Refining an antibody Fv against a KTSC domain protein

The target was a KTSC domain containing protein from Pachyviridae, possibly represented by just one domain. The site lay across several strands and their neighbouring loops, mixing hydrophobic and charged side chains.

Target sequence: MNKIEWIPVNSSQIKGIGHDGDLTLYIKFKRKDTVYSYWPIENIQFIEFKDAESIGSYFHQNLKMNKTLVITNESKKNT

Starting Fv: VH: QVQLQQSGPGLVKPSGTLSLTCAVSGASIADLKYISWVRQSPGRGLEWIGGIYQGVITFYSPSLKSRVTMSVDQPKNQFSLHLTSVTAADTAVYYCAREPNKEDYWGQGTLVTVSS VL: DIQLTQSPSSLSVSVGDRVTITCRASQAIGNVFAWYQQKPGKAPKLLLYAASNLHSGVPSRFSGSGSGTDFTLTISSLQPEDFATYYCQHFGPESFFGGGTKVEIK

Co-folded model of the target and the binder:
């Protein structure tokens, strides 16, 4: 069961972030409320992201182009 | 409880194809975020062979990717490994395993010997 | 390609000794890191996940630390059942294991 507790964040691009309690980070973007998932992301890295001084900078530096992650557009995912 | 049960022949001729199957019970392969094949040669360390994310996206070890394929049989909930053109260097114990997090799921291991 | 350099490759130690095993990544990996114990004829057993979290049932004498490129497994007071080979792993879409450290009786 994938329940996501969304945490609102202060960012020009990002509306909220969440973690599934396992290894999947979710980011909801302000543009069209598009949701992406990032795997694998440990809970401790999610906490670092949540507590970063700049959510946008953390995302850009650590997540956006990170080739060690599987990045999936969850808004376009078919069942 | 998730369980990983391996099957497949333990003896393969040189230049042949090594084929193993990992049957998963207690969860669907798609719901087990990532499942992989790992091997260990006698007296050597562990070597990751490849894995499959959510039953769909495959990743292969760069050193083996020209000879390895993996597949999922969704109806049977089975994850398979095929390694072609085998040599004595491919003799190893082969394991299927889920990614490490809070839970530690490994198959029982299958010794595959490559011999004439 | 990320490589994990595990050192030392072997240790000769006595019961009660403090054991330190290191694993160094060729570049900052940052995400998921695990330590395993393996005894002959058995599948590896998870000791630590997320670099420092003890897996269920693992004694508290095992601890882990590190981030980025340098990771350490520590056994604070070695017990007879701890003679084994230890492996580090970084996993993600691609996964890598260290070369192993054999901990032997002196």
């Amino acid at each position: 069961m994938n329940k996501i507790e969304w945490i609102p964040v202060n960012s020009s691009q990002i509306k909220g972030i969440g973690h599934d309690g396992d290894l999947t980070l979710y980011i909801k973007f302000k543009r069209k409320d598009t949701v992406y998932s990032y795997w694998p992301i440990e809970n401790i890295q999610f906490i670092e992201f949540k507590d970063a001084e700049s959510i946008g900078s953390y995302f850009h530096q650590n997540l956006k182009m990170n080739k060690t992650l599987v990045i999936t557009n969850e808004s376009k995912k078919n069942t | 409880q998730v369980q990983l049960q391996q099957s497949g022949p333990g003896l393969v001729k040189p230049s042949g194809t090594l084929s193993l199957t990992c049957a998963v019970s207690g969860a669907s392969i798609a719901d087990l975020k990532y499942i992989s094949w790992v091997r260990q040669s006698p007296g050597r360390g562990l070597e990751w062979i490849g894995g499959i994310y959510q039953g769909v996206i495959t990743f292969y070890s760069p050193s083996l990717k020209s000879r390895v394929t993996m597949s999922v049989d969704q109806p049977k909930n089975q994850f398979s490994l095929h390694l072609t053109s085998v040599t004595a260097a491919d003799t190893a114990v082969y394991y299927c395993a889920r990614e490490p997090n809070k839970e530690d799921y490994w198959g029982q291991g299958t010794l595959v010997t490559v011999s004439s | 390609d990320i490589q994990l350099t595990q050192s030392p490759s072997s240790l000769s130690v006595s019961v009660g000794d403090r054991v330190t095993i290191t694993c160094r990544a060729s570049q900052a990996i940052g995400n998921v890191f695990a330590w395993y114990q393996q005894k002959p004829g058995k599948a590896p057993k998870l000791l630590l996940y997320a670099a420092s979290n003890l897996h269920s049932g693992v004694p508290s004498r095992f601890s882990g630390s590190g981030s980025g490129t340098d990771f350490t497994l520590t056994i604070s007071s070695l017990q007879p059942e701890d003679f084994a080979t230890y492996y580090c792993q970084h996993f993600g879409p691609e996964s890598f294991f260290g070369g192993g450290t054999k901990v032997e009786i002196k």

H: and L: mark the binder's heavy and light chains, unprefixed residues belong to the target, and numbering is sequential along each chain. All structures and binding outcomes were computed, not measured. Each trial was compared with the parent, the best design up to then.

The first trial changed H:Tyr34 to His, H:Tyr53 to Phe and L:Asn31 to Thr. Both tyrosines lay against Trp39, H:Tyr53 also met Val70, and L:Asn31 hydrogen-bonded to Thr68. The variant was predicted to preserve affinity. The new rings kept the same partners, while L:Thr31 bonded to Glu42 instead, suggesting that neither tyrosine hydroxyl was essential.

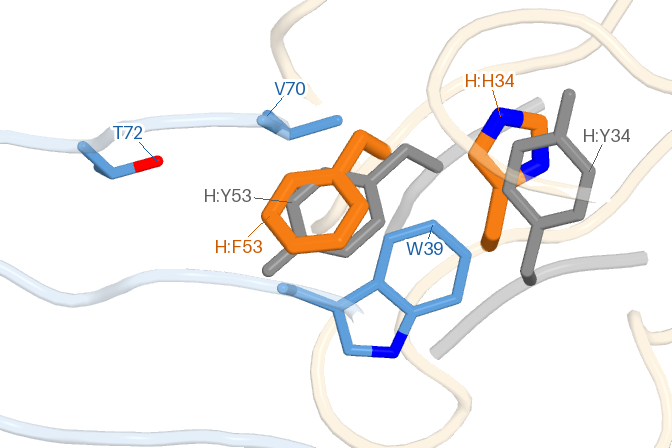
H:Tyr53 to Phe and H:Tyr34 to His near Trp39 and Val70, with old side chains gray, new ones orange and target residues blue. In every panel, a dashed line is a polar contact in that particular model; only those that persist from model to model count as bonds in the text.

Trial two changed H:Glu99 to Leu in CDR-H3, where the carboxylate sat near the like charge of Asp22. This seemed to leave predicted affinity where it was. Leucine found no lasting partner, although L:Ala50 came against Glu42. The repulsion had perhaps cost little.

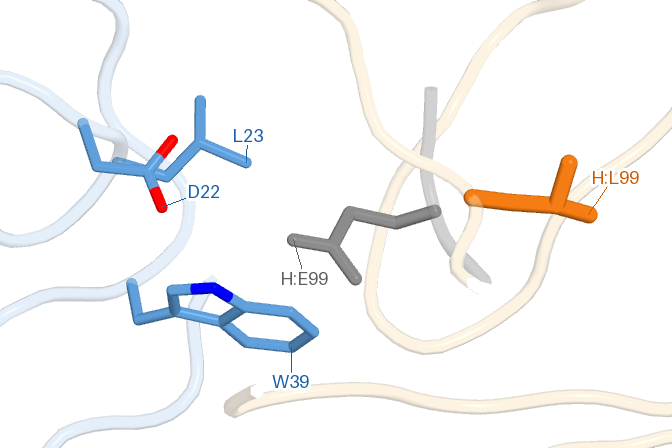
H:Glu99 to Leu, with Asp22, Leu23 and Trp39.

Trial three changed H:Asn101, which hydrogen-bonded to Asp22, to Lys. The resulting binder was modelled as comparable to the parent. Lysine rested against Asp22 and formed a salt bridge, but trading one polar interaction for another may gain little when water competes for both.

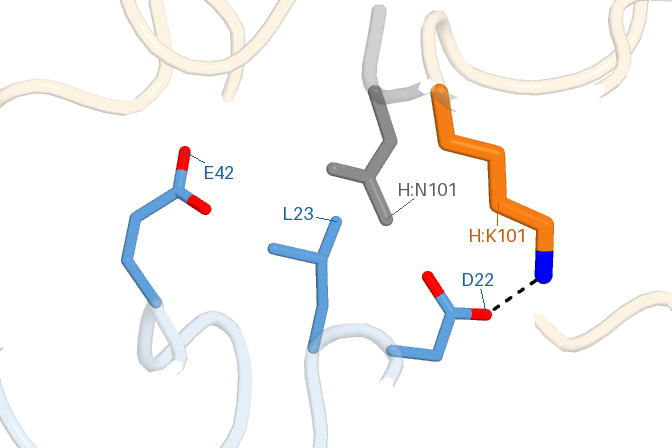
H:Asn101 to Lys, with Asp22, Leu23 and Glu42.

Trial four changed H:Tyr53 to His, H:Phe59 to Leu and L:Asn31 to Gly. The two CDR-H2 rings covered Val70, the tyrosine also touching Trp39, and the asparagine bonded to Thr68. The predicted complex seemed more loosely bound. No reliable pose emerged. Shrinking both rings may have uncovered the hydrophobic patch, though no single change could be blamed.

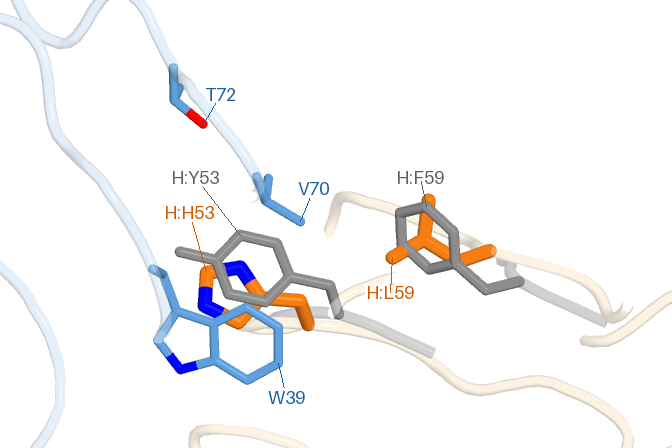
H:Tyr53 to His and H:Phe59 to Leu, with Trp39, Val70 and Thr72.

Trial five changed only L:Asn31, the CDR-L1 partner of Thr68, to Lys. The variant was predicted to bind neither more strongly nor more weakly than the parent. Lysine merely brushed Glu42 and Ile44, so the original hydrogen bond appeared dispensable.

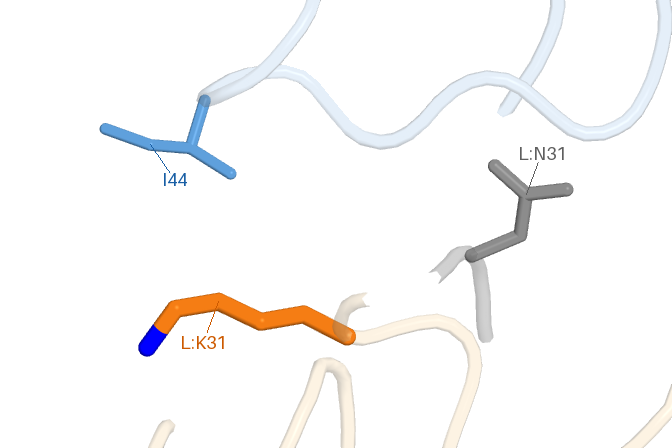
L:Asn31 to Lys near Ile44, with the old binder laid onto the new pose.

Trial six changed H:Ile57 to Arg in CDR-H2, where isoleucine only grazed Val70. The change was predicted to enhance affinity, and the variant became the parent. Arginine settled against Val70, perhaps because this spot suited a side chain that could meet the valine while presenting a polar end to solvent.

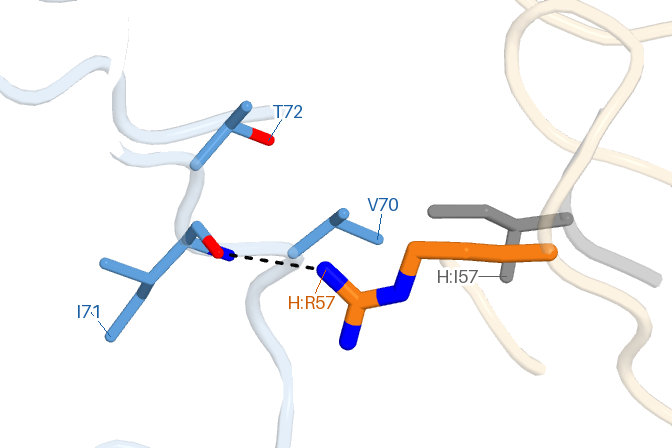
H:Ile57 to Arg, with Val70, Ile71 and Thr72.

Trial seven changed H:Tyr53 to Trp, L:Val32 to Arg and L:Gly92 to Arg. The tyrosine lay on Trp39 and Val70, the valine met Pro40 and Glu42 with a backbone hydrogen bond to the latter, and the glycine skimmed Trp39 and Pro40. Together the changes left predicted affinity far lower. The binder could not be placed with confidence; three larger side chains plausibly crowded the interface.

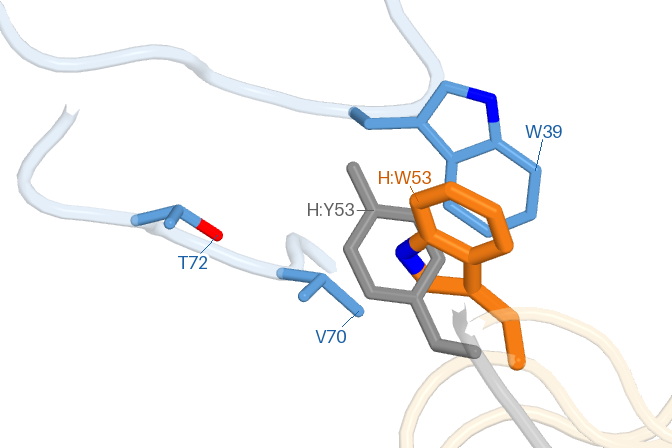
H:Tyr53 to Trp, with Trp39, Val70 and Thr72.

Trial eight changed H:Gln54 to Arg, H:Asn101 to Ser and H:Lys102 to Arg. The glutamine hydrogen-bonded to Lys77, the asparagine now hardly reached Asp22, and the lysine had no regular partner. This binder was modelled as stronger and became the parent, carrying all three changes forward. H:Arg54 formed a salt bridge with Glu74 despite the nearby positive Lys77, H:Ser101 sat against Leu23, and H:Arg102 grazed Asp22. The bridge was a plausible contributor, but this trial could not apportion credit.

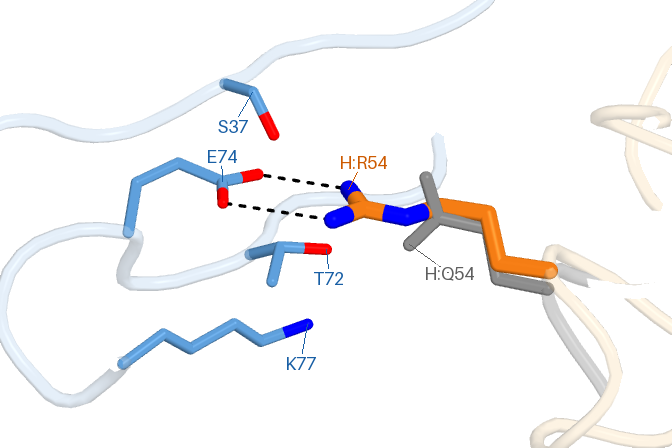
H:Gln54 to Arg, with Ser37, Thr72, Glu74 and Lys77.

Trial nine changed H:Ser101 to Gly, L:Asn31 to Thr and L:Phe91 to Asn. In this parent, those residues rested on Leu23, Glu42 and Trp39, respectively. The modelled complex seemed much more loosely bound. H:Gly101 and L:Asn91 made no persistent contact, L:Thr31 only skimmed Glu42, and L:Val32 lost its packing there. Since L:Thr31 had been tolerated earlier, losing the ring against Trp39 was a likelier cause, though the glycine could also have mattered.

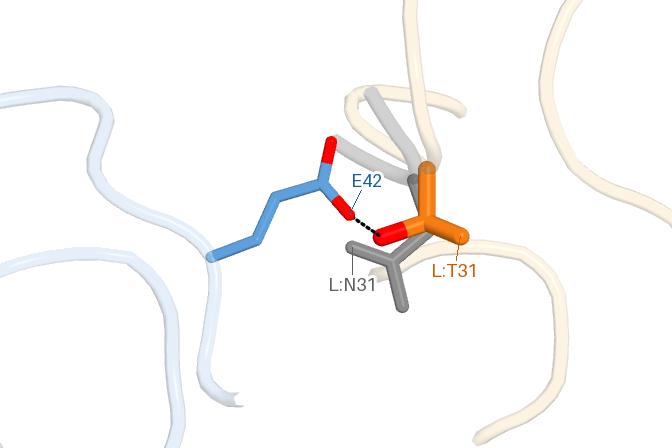
L:Asn31 to Thr near Glu42, with the old binder laid onto the new pose.

Trial ten changed H:Arg57, by then only lightly touching Val70 and Ile71, to Asn. Predicted binding was neither stronger nor weaker, and arginine stayed. Asparagine grazed Val70, while L:Val32 regained a backbone hydrogen bond to Glu42 and L:Phe91 reached Leu23. Arginine's length and charge thus seemed unnecessary here, and the contacts did not fully explain its earlier advantage over isoleucine.

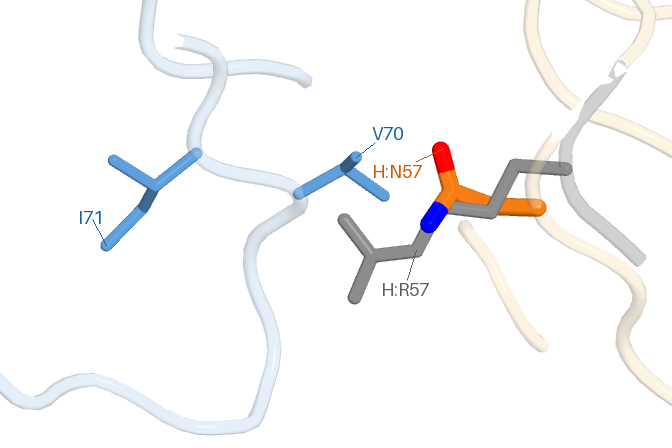
H:Arg57 to Asn, with Val70 and Ile71.

Trial eleven changed H:Tyr53 to His, L:Val32 to Arg and L:Phe91 to Leu. Both aromatics lay against Trp39, the tyrosine also covered Val70, and the valine met Pro40 and Glu42. The combination was predicted to lower affinity sharply. It gave no trustworthy pose. Weakened packing around Trp39 was a reasonable suspect, as was arginine's bulk, but none of these changes was tested alone.

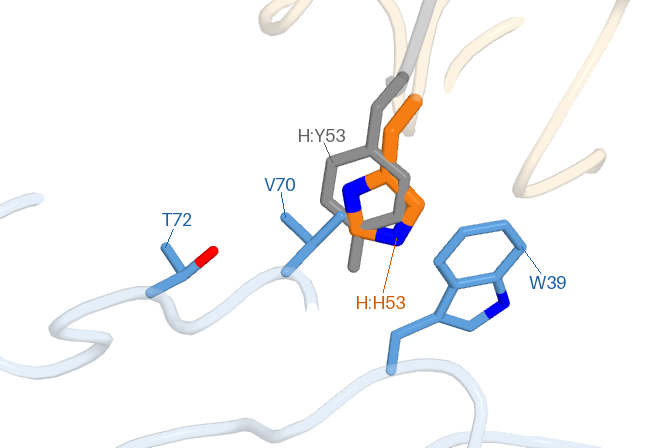
H:Tyr53 to His, with Trp39, Val70 and Thr72.

Trial twelve changed L:Pro93 to Ile in CDR-L3, where proline nestled against Trp39, Thr68, Leu69 and Val70. Predicted affinity seemed to stay where it was. Isoleucine brought the backbone NH that proline lacks, and a main-chain hydrogen bond formed with Thr68. It kept the packing on Thr68 through Val70 but lost Trp39, so gains and losses may have cancelled.

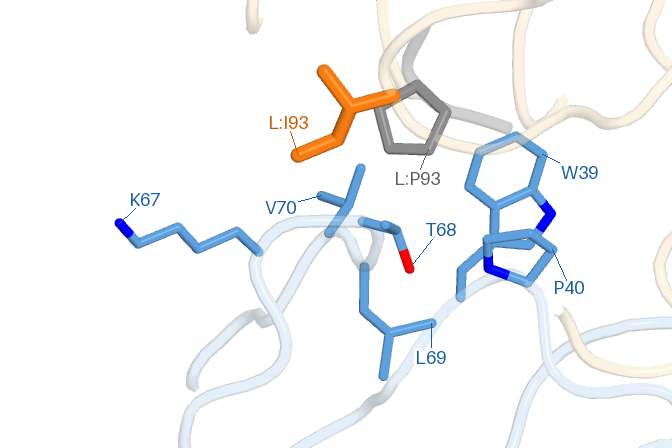
L:Pro93 to Ile, with Trp39, Thr68, Leu69 and Val70.

Trial thirteen changed the same L:Pro93, lying against Trp39 and Thr68 through Val70, to Ala. This binder was predicted to be stronger and became the parent. Alanine also made the main-chain bond with Thr68 and, as with isoleucine, H:Glu99 reached Trp39, L:Phe91 reached Leu23 and L:Val32 slipped off Glu42. This time H:Arg57 also bonded to the backbone of Ile71. The Thr68 bond alone could not explain the gain; the smaller side chain perhaps let the surfaces seat better.

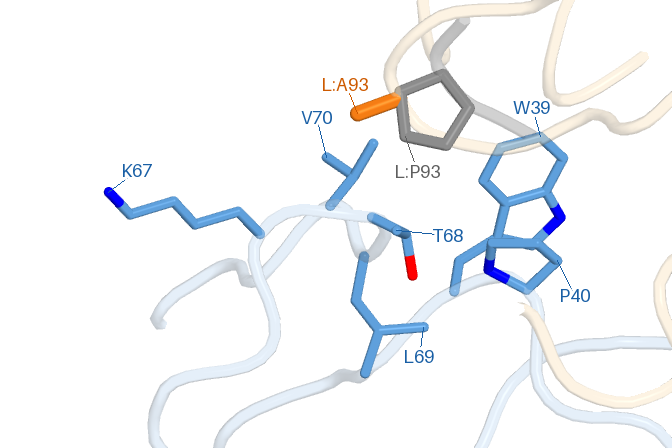
L:Pro93 to Ala, with Trp39, Thr68, Leu69 and Val70.

Trial fourteen changed H:Arg54, bridged to Glu74 and close to Lys77, to Leu. The predicted complex seemed far more loosely bound. Leucine found no steady partner, and the contacts of H:Arg57 with the Ile71 backbone, H:Glu99 with Trp39 and L:Phe91 with Leu23 disappeared. Glu42 gained a salt bridge from H:Arg102 and packing from L:Val32, without making up the loss. The Glu74 bridge had probably helped hold the whole pose.

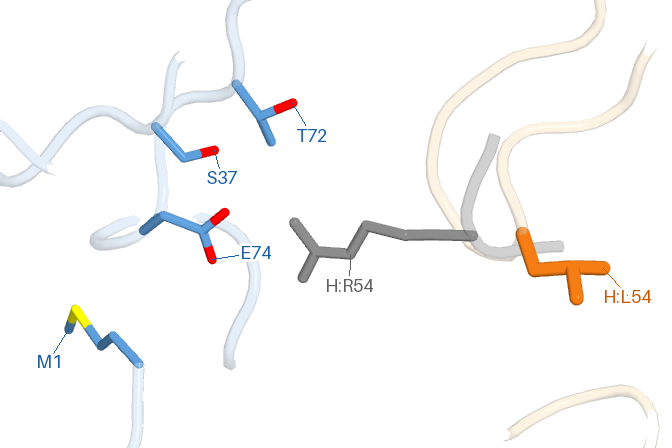
H:Arg54 to Leu, with Ser37, Thr72 and Glu74.

Trial fifteen changed H:Arg54, the partner of Glu74, to Tyr. This variant was predicted to be a weaker binder than the parent. Tyrosine made no lasting contact, and a new salt bridge from H:Lys33 to Asp22 did not compensate. Like leucine, it apparently could not replace a positive charge facing Glu74.

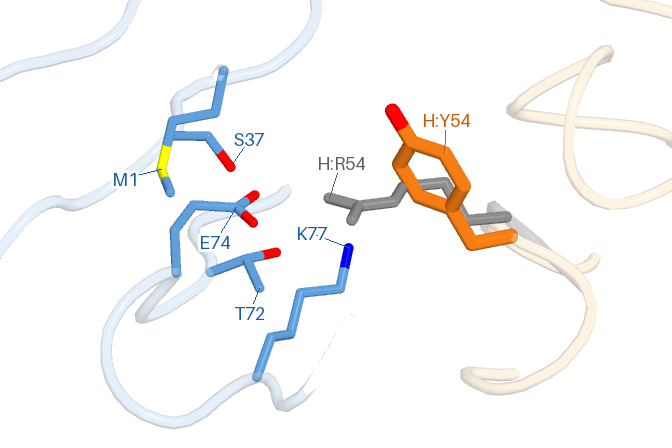
H:Arg54 to Tyr, with Ser37, Thr72, Glu74 and Lys77.

The best design came from trial thirteen, carrying H:Gln54 to Arg, H:Ile57 to Arg, H:Asn101 to Ser, H:Lys102 to Arg and L:Pro93 to Ala. It was predicted to bind far better than the start, with a confidently modelled interface.

Final Fv: VH: QVQLQQSGPGLVKPSGTLSLTCAVSGASIADLKYISWVRQSPGRGLEWIGGIYRGVRTFYSPSLKSRVTMSVDQPKNQFSLHLTSVTAADTAVYYCAREPSREDYWGQGTLVTVSS VL: DIQLTQSPSSLSVSVGDRVTITCRASQAIGNVFAWYQQKPGKAPKLLLYAASNLHSGVPSRFSGSGSGTDFTLTISSLQPEDFATYYCQHFGAESFFGGGTKVEIK

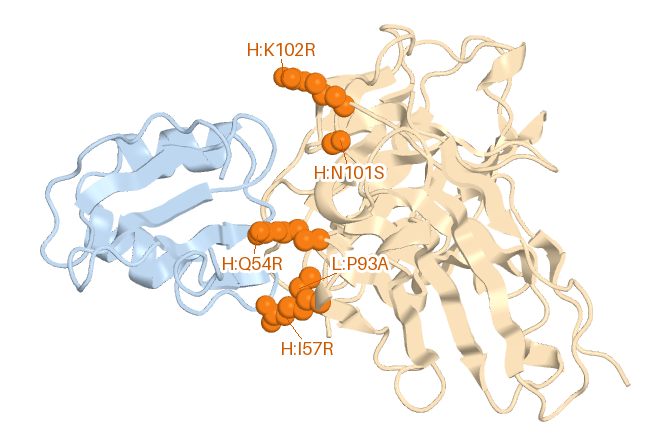
The final complex, with the target pale blue, the binder pale orange and side chains that differ from the start as orange spheres.

The predictions favored an aromatic cover over Trp39 and Val70, supplied by H:Tyr34, H:Tyr53, H:Phe59 and L:Phe91, with the compact L:Val32 against Pro40. Around this core they favored arginine at H:54 to pair with Glu74, a polar residue such as arginine or asparagine at H:57, and alanine at L:93, small and free to bond with the Thr68 backbone. H:Lys33 anchored another edge through Asp20 and Thr24, though it was never varied. L:31 appeared permissive, and adjusting charges near Asp22 alone brought no predicted gain.

The clearest things to avoid were leucine and tyrosine at H:54. The predictions also disfavored combinations that removed phenylalanine from H:59 or L:91, put histidine or tryptophan at H:53, or placed arginine at L:32 or L:92, although the individual costs remained unresolved.